The target is a DUF3887 domain-containing protein from Tenacibaculum.

Target sequence: MKVLYSSILVLFISFSVFSQSKEDYKSTLDLVKKAFNEKKSTLLHAKFDSKLQKELEAKAFAKSIDSLHDEKGNISTYELIMEDDKEKNYLVEFENGSMLIVLYLSPNGSISKFHIKDY

Starting minibinder sequence: GPLSAEELLKARKEEILEIYEEEGPDIFSPPDLDGPPGFSEASPAKRRRWAAARARVRAREAA

In silico complex, binder last:
């Protein structure tokens, strides 16, 4: 009985960790959509880790995001299409087309990879 | 009635995965043209390759 409780606890903890990680990605993609559609890219930029904030300088990033919004319109929805241990690729539907967003989250929930590209 | 955005996205995902299987993983290789940091654009050659692949898949689905 005691051994069974330990095994059940380990399984429960594993499920909880997996569910929390999935929720973090959903929350982040919802933030991407909100920030993009409302032209509030600073909210998204604030989620970048410090290395990515330096690579994607805030002013240039905002200009690029808002320019893309002018071209593609609002994001309507997204779906995970491909992933591996280093990144996730989301198919993102805009009013005027679709693109891929490459995303990876550090364990603390900050964004360590972010890339918008054609396919 | 018309498909929802979610239904359209699922159909597009299935199309993309079929193209990926036929063309191989290099169809998702980094684009030939750099954009601003964090962005990239497909080269004309890559756009033509995608367009041809989409046309083949859609022609089979319409048959």
């Amino acid at each position: 009985m005691k051994v069974l409780y330990s095994s059940i606890l380990v399984l429960f903890i594993s499920f909880s960790v997996f569910s929390q990680s999935k929720e973090d990605y959903k929350s982040t993609l919802d933030l991407v959509k909100k920030a993009f559609n409302e032209k509030k890219s600073t909210l998204l930029h604030a989620k970048f880790d410090s290395k990515l904030q330096k690579e994607l300088e805030a002013k240039a990033f905002a200009k690029s995001i808002d320019s893309l919004h002018d071209e593609k319109g609002n994001i309507s929805t997204y779906e995970l299409i491909m992933e591996d241990d280093k990144e996730k690729n989301y198919l993102v539907e805009f009013e005027n087309g679709s693109m891929l967003i490459v995303l990876y989250l550090s364990p603390n929930g900050s964004i360590s990879k972010f890339h918008i590209k054609d396919y | 009635g018309p498909l929802s955005a979610e239904e359209l996205l699922k159909a597009r995902k299935e199309e993309i995965l079929e193209i990926y299987e036929e063309e191989g993983p290099d169809i998702f290789s980094p684009p030939d043209l750099d954009g601003p940091p964090g962005f990239s654009e497909a080269s004309p050659a890559k756009r033509r390759r995608w367009a041809a692949a989409r046309a083949r898949v859609r022609a089979r689905e319409a048959a």

All structures and binding outcomes here are computed predictions, not measurements.

Trial 1 pairs R12I with F28Y, which probably impairs binding severely relative to the starting sequence, the initial working design. Binder Arg12, in helix 1, forms a salt bridge with target Glu93 and a hydrogen bond with Ser98, while the binder's loop residue Phe28 rests against target Met82 and Leu100. The variant cannot be placed reliably. Losing arginine's polar contacts is a plausible cost, but the tyrosine hydroxyl may also contribute. Neither replacement is kept.

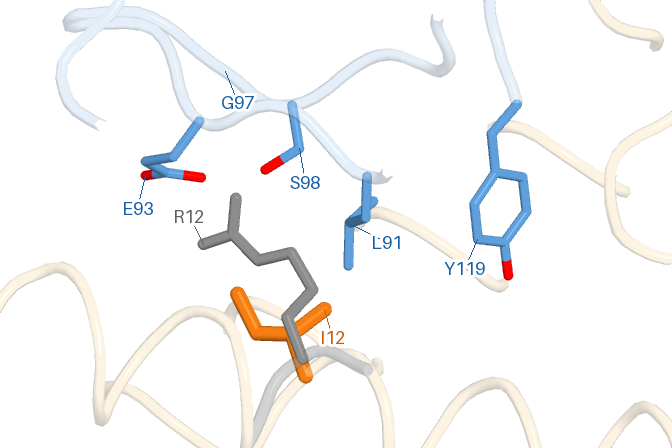
R12I near target Leu91, Glu93 and Ser98, with the old side chain gray, the new one orange and target residues blue. The close-ups each come from a single predicted structure, whose polar contacts are dashed; the discussion ignores those that don't recur across predictions.

If F39M is engineered into the binder in trial 2, the target is expected to find it a looser partner. Binder Phe39 reaches from the loop to target Phe61, Ser64, Ile65, Leu68 and Ile116. Methionine yields no dependable model, perhaps because this largely hydrophobic patch prefers a rigid ring to a flexible chain. Phe39 stays.

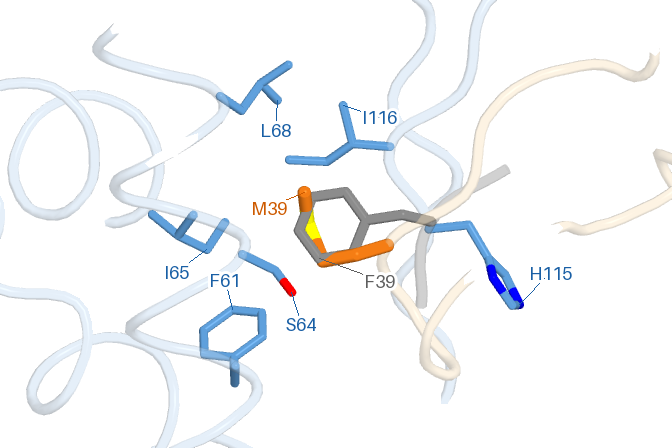
F39M beside target Phe61, Ile65, Leu68 and Ile116.

Trial 3 evaluates L9A with F39I, and the computed call is unfavorable. Binder Leu9 lies across target strand residues including Thr77, Tyr78 and Leu91. Alanine would cover less of them, and isoleucine removes the ring at binder position 39. With the variant's placement uncertain, either could be responsible, and both are dropped.

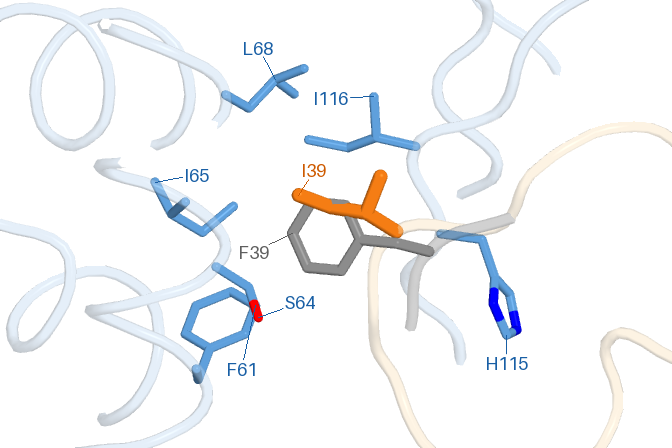
F39I beside target Phe61, Ile65, Leu68 and Ile116.

Trial 4 combines G38F and E41R, which are predicted to come out ahead of the working design. Binder Gly38 offers only a backbone hydrogen bond to target Ile116. Phenylalanine keeps it and settles among target Leu56, Phe61, Ser64, Ile65 and Phe114, taking over the Phe61 and Ser64 contacts from binder Phe39. Binder Glu41 only grazes target Asp118, whereas arginine forms a salt bridge with target Glu71, despite the like charge of Lys72 nearby. Burial and charge pairing may both help, and both replacements are carried forward.

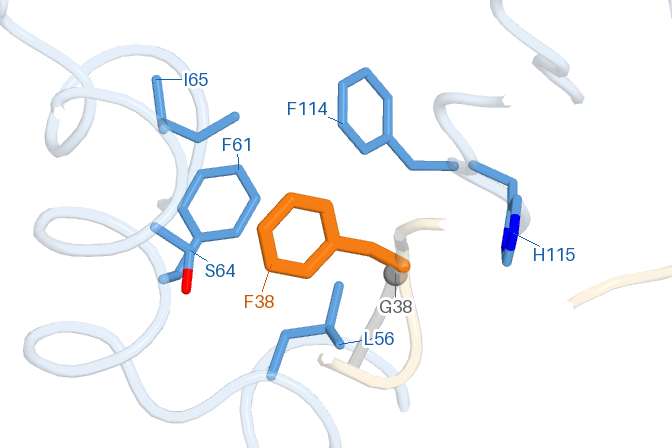
G38F among target Leu56, Phe61, Ser64, Ile65 and Phe114.

In trial 5, K13Y sharply reduces predicted binding. Binder Lys13 pairs with target Glu79, leans on Ile81 and hydrogen-bonds to the Leu80 backbone. Tyrosine gives no trustworthy arrangement, suggesting that a bulky neutral ring cannot stand in for a flexible positive side chain here. The lysine is retained.

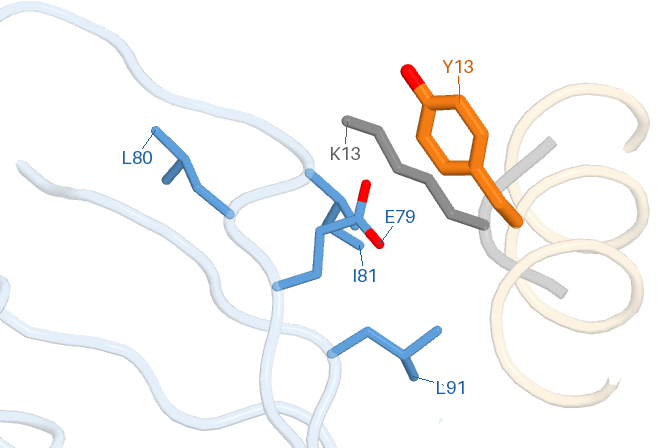
K13Y near target Glu79, Leu80, Ile81 and Leu91.

What trial 6, with A11L, R12H, I16L and R48A, does to modelled binding is improve it. At binder position 12, histidine trades arginine's salt bridge to target Glu93 for hydrogen bonds to Glu93 and Ser98, plus a backbone hydrogen bond to target Tyr119. Binder Leu16 keeps isoleucine's contacts with target Ile81 and Tyr119 but leaves Leu91, which binder Lys13 now meets. Binder positions 11 and 48 have no lasting target contact before or after. The rearranged helix contacts may explain the gain, though no replacement is isolated. All four enter the working design.

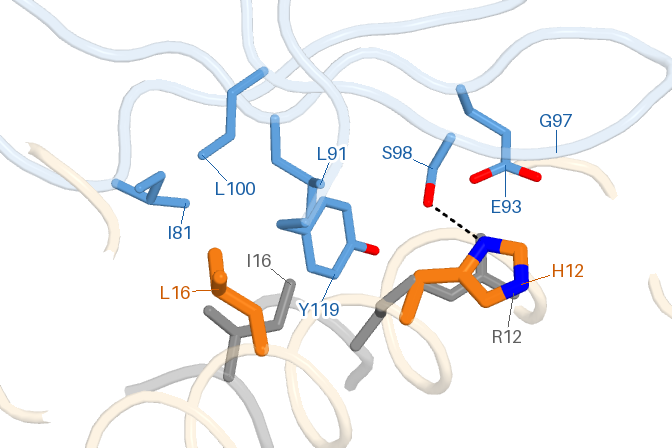
R12H and I16L facing target Ile81, Leu91, Glu93, Ser98 and Tyr119.

Trial 7 brings L16M, P31A, R41E and A42V, which together probably impair binding greatly. Reversing the charge of binder Arg41 would put an acid beside its former partner, target Glu71. The binder also changes at Leu16, against target Ile81, and at Ala42, whose backbone bonds to target Asp118. No reliable complex emerges to distinguish these effects, and the set is discarded.

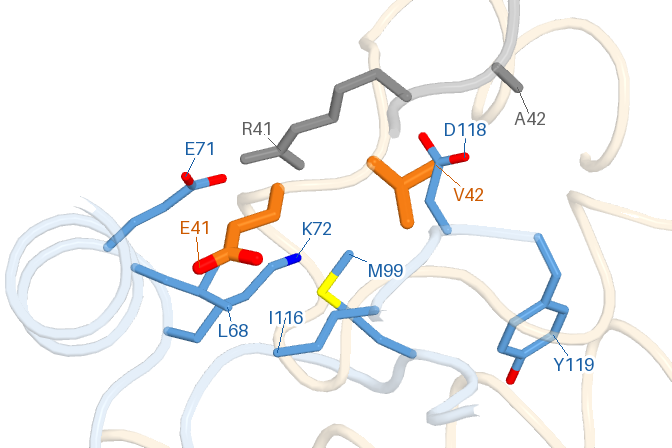
R41E and A42V, laid onto the earlier design's pose, near target Glu71, Lys72 and Asp118.

If L8Q, K13P, S40N and R47S are introduced in trial 8, the target is predicted to find the binder a far looser partner. Proline removes the charge that pairs with target Glu79 and could distort helix 1. Binder Ser40 hydrogen-bonds to target His115 and the Ile116 backbone, where asparagine may fit poorly. These are inferences, since the variant has no well-defined placement. Nothing is kept.

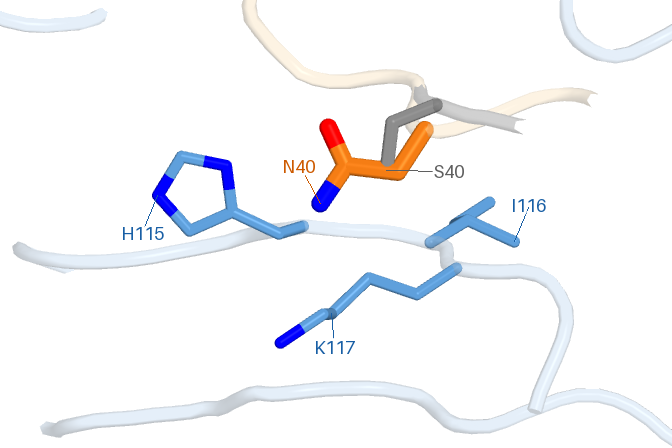
S40N alongside target His115, Ile116 and Lys117.

Trial 9 evaluates W50R, and the predicted effect is favorable. Binder Trp50, in helix 2, lies against target Asp118 and Tyr119. Arginine stays against Tyr119 and hydrogen-bonds to its backbone, while binder Arg54 loses its own bond there. A positive side chain plausibly suits this acidic end of the target chain. The replacement is adopted.

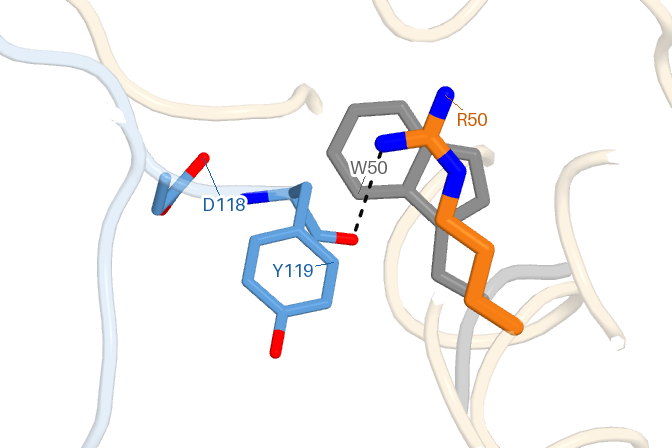
W50R beside target Asp118 and Tyr119.

If S29K, P31A, L33P and K46E are tested together, as in trial 10, they are expected to come out ahead of the working design. Binder position 29 keeps its backbone hydrogen bond to target Lys117, and binder Ala31 only brushes target His115, where proline sat closer. Binder positions 33 and 46 make no steady target contact. Binder Arg54 regains its bond to target Tyr119, but other contacts disappear, so the gain has no clear explanation. All four are carried forward.

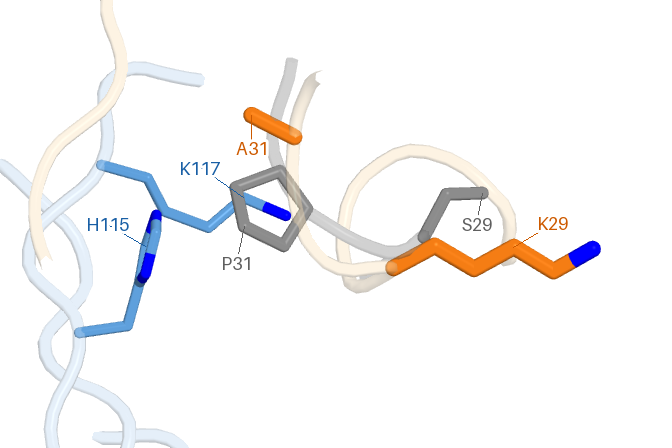
S29K and P31A near target His115 and Lys117.

In trial 11, I19Y greatly reduces computed binding. Both side chains at this helix 1 position touch target Tyr119, but the variant loses the bond from binder Arg54 to that residue's backbone. The larger ring may crowd the area, although the contacts hardly account for so large a drop. Binder Ile19 stays.

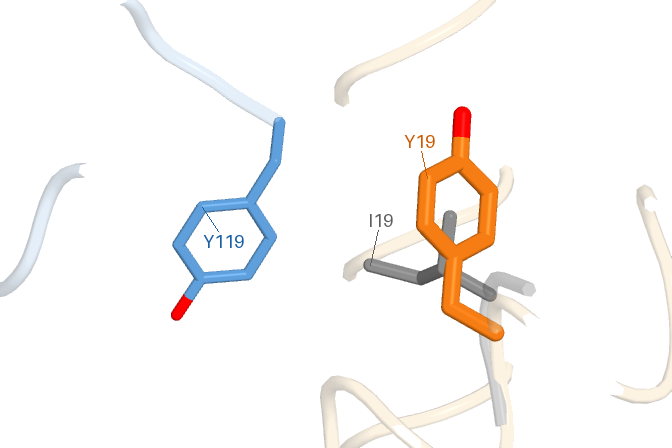
I19Y next to target Tyr119.

What E22L and A45E do to predicted binding in trial 12 is essentially nothing. Neither binder position, one in each helix, holds a target contact before or after, which fits the result. The working design is unchanged.

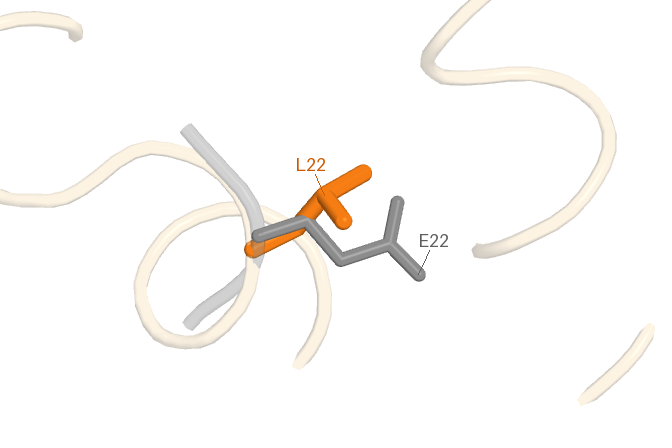
E22L, with no target residue close enough to be drawn.

Trial 13 makes K13Y, L16W, P30L and A42L, and probably impairs binding severely. The tyrosine, already unfavorable alone, again removes the salt bridge to target Glu79. Tryptophan may overfill binder Leu16's space by target Ile81 and Tyr119, and binder Leu42 may crowd target Asp118. The modelled complex is too uncertain to confirm either idea, and none is kept.

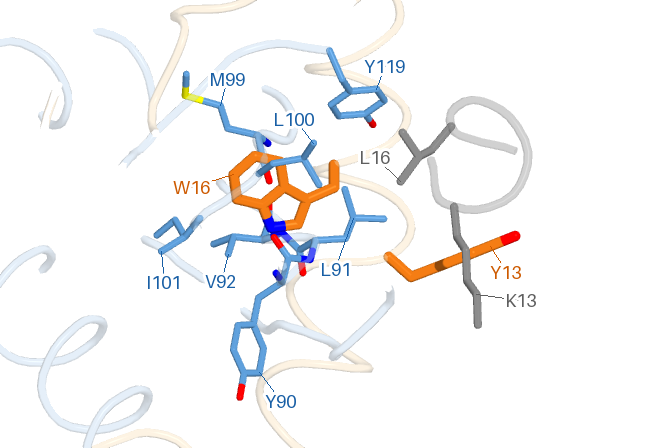
L16W and K13Y, laid onto the earlier design's pose, near target Leu91, Leu100 and Tyr119.

With H12N, F38L, S40N and A42L in trial 14, the target is expected to find the binder a much looser partner. These replacements alter binder His12, which bonds to target Glu93 and Ser98, remove the ring beside target Phe61, and enlarge binder side chains along target His115 to Asp118. No convincing placement results, and the blame cannot be divided. The working design stands.

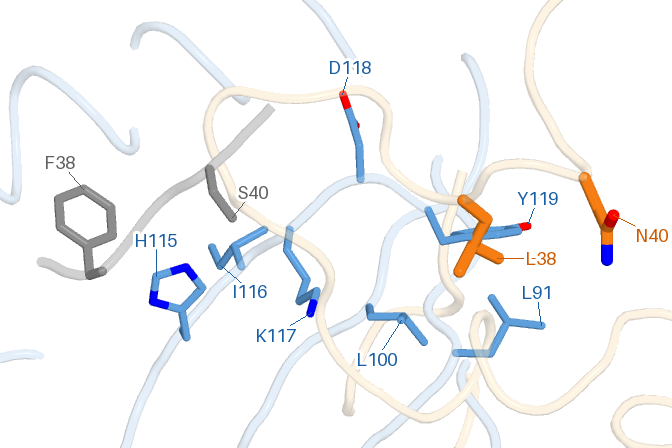
F38L and S40N, laid onto the earlier design's pose, with target His115, Ile116, Lys117 and Asp118.

Trial 15 evaluates I27L, P37L, F38S and R50K, and the computed call is strongly unfavorable. Binder Ser38 retains the backbone bond to target Ile116 and bonds to His115, but vacates the hydrophobic pocket that phenylalanine fills. Binder Leu37 gains target Phe48 and Phe114, and binder Leu27 meets target Tyr119, yet each loses a backbone hydrogen bond. Binder Lys50 still touches target Tyr119, while binder Ser40 and Arg54 lose hydrogen bonds. The added contacts apparently cannot offset the losses, and the set is dropped.

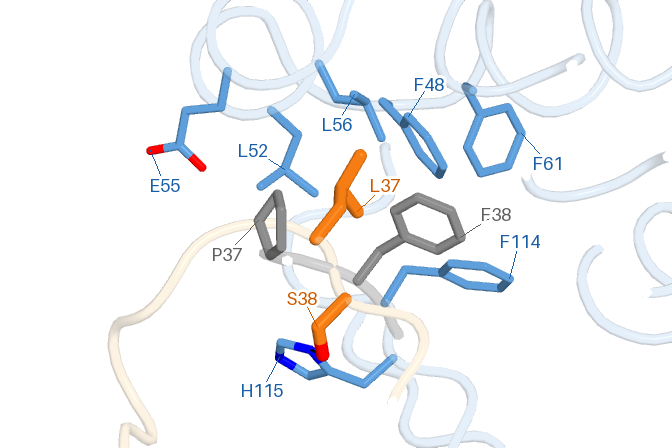
F38S and P37L near target Phe48, Leu56, Phe61, Phe114 and His115.

Trial 16 tests L9D, K13H, L16A and P36E, which are predicted to fall far behind the working design. Binder Asp9 would put negative charge by target Leu91 and Glu93, histidine likely forfeits the salt bridge to target Glu79, and alanine would cover less of target Ile81. Without a reliable structure, each remains only a possible cause. None is adopted.

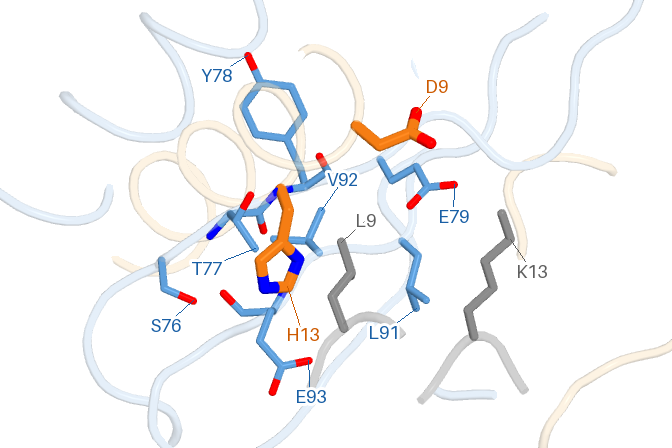
K13H and L9D, laid onto the earlier design's pose, near target Thr77, Glu79, Leu91 and Glu93.

The best design overall carries the replacements from trials 4, 6, 9 and 10. It is predicted to bind far better than the start, with a confidently modelled interface.

Final sequence: GPLSAEELLKLHKEELLEIYEEEGPDIFKPADPDGPPFFSRASPAERARRAAARARVRAREAA

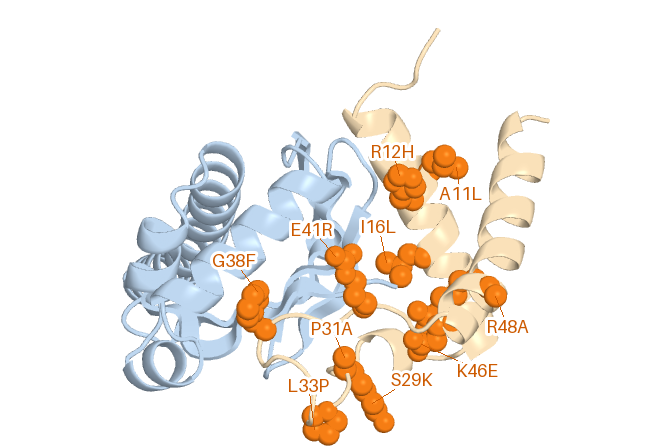
The whole final complex, with the target pale blue, the binder pale orange and side chains that differ from the start as orange spheres.

The predictions favor a binder whose loop hydrogen-bonds through its backbone along target His115 to Asp118 and presents aromatic side chains: Phe38 toward target Leu56, Phe61, Ile65 and Phe114, and Phe39 toward target Leu68, Met99 and Ile116. The favored loop also has small Ser40 and Ala42, Arg41 facing target Glu71, and Phe28 against target Met82 and Leu100.

On binder helix 1, they favor medium aliphatic side chains at 9, 16 and 19, a hydrogen-bonding residue at 12 for target Glu93 and Ser98, and lysine at 13 for target Glu79. On helix 2, they prefer arginine to tryptophan at 50, beside target Tyr119.

Single replacements argue against tyrosine at binder positions 13 or 19 and methionine at 39. Combined replacements argue, less directly, against shrinking binder position 38, enlarging 40 or 42, and placing acids at 9 or 41.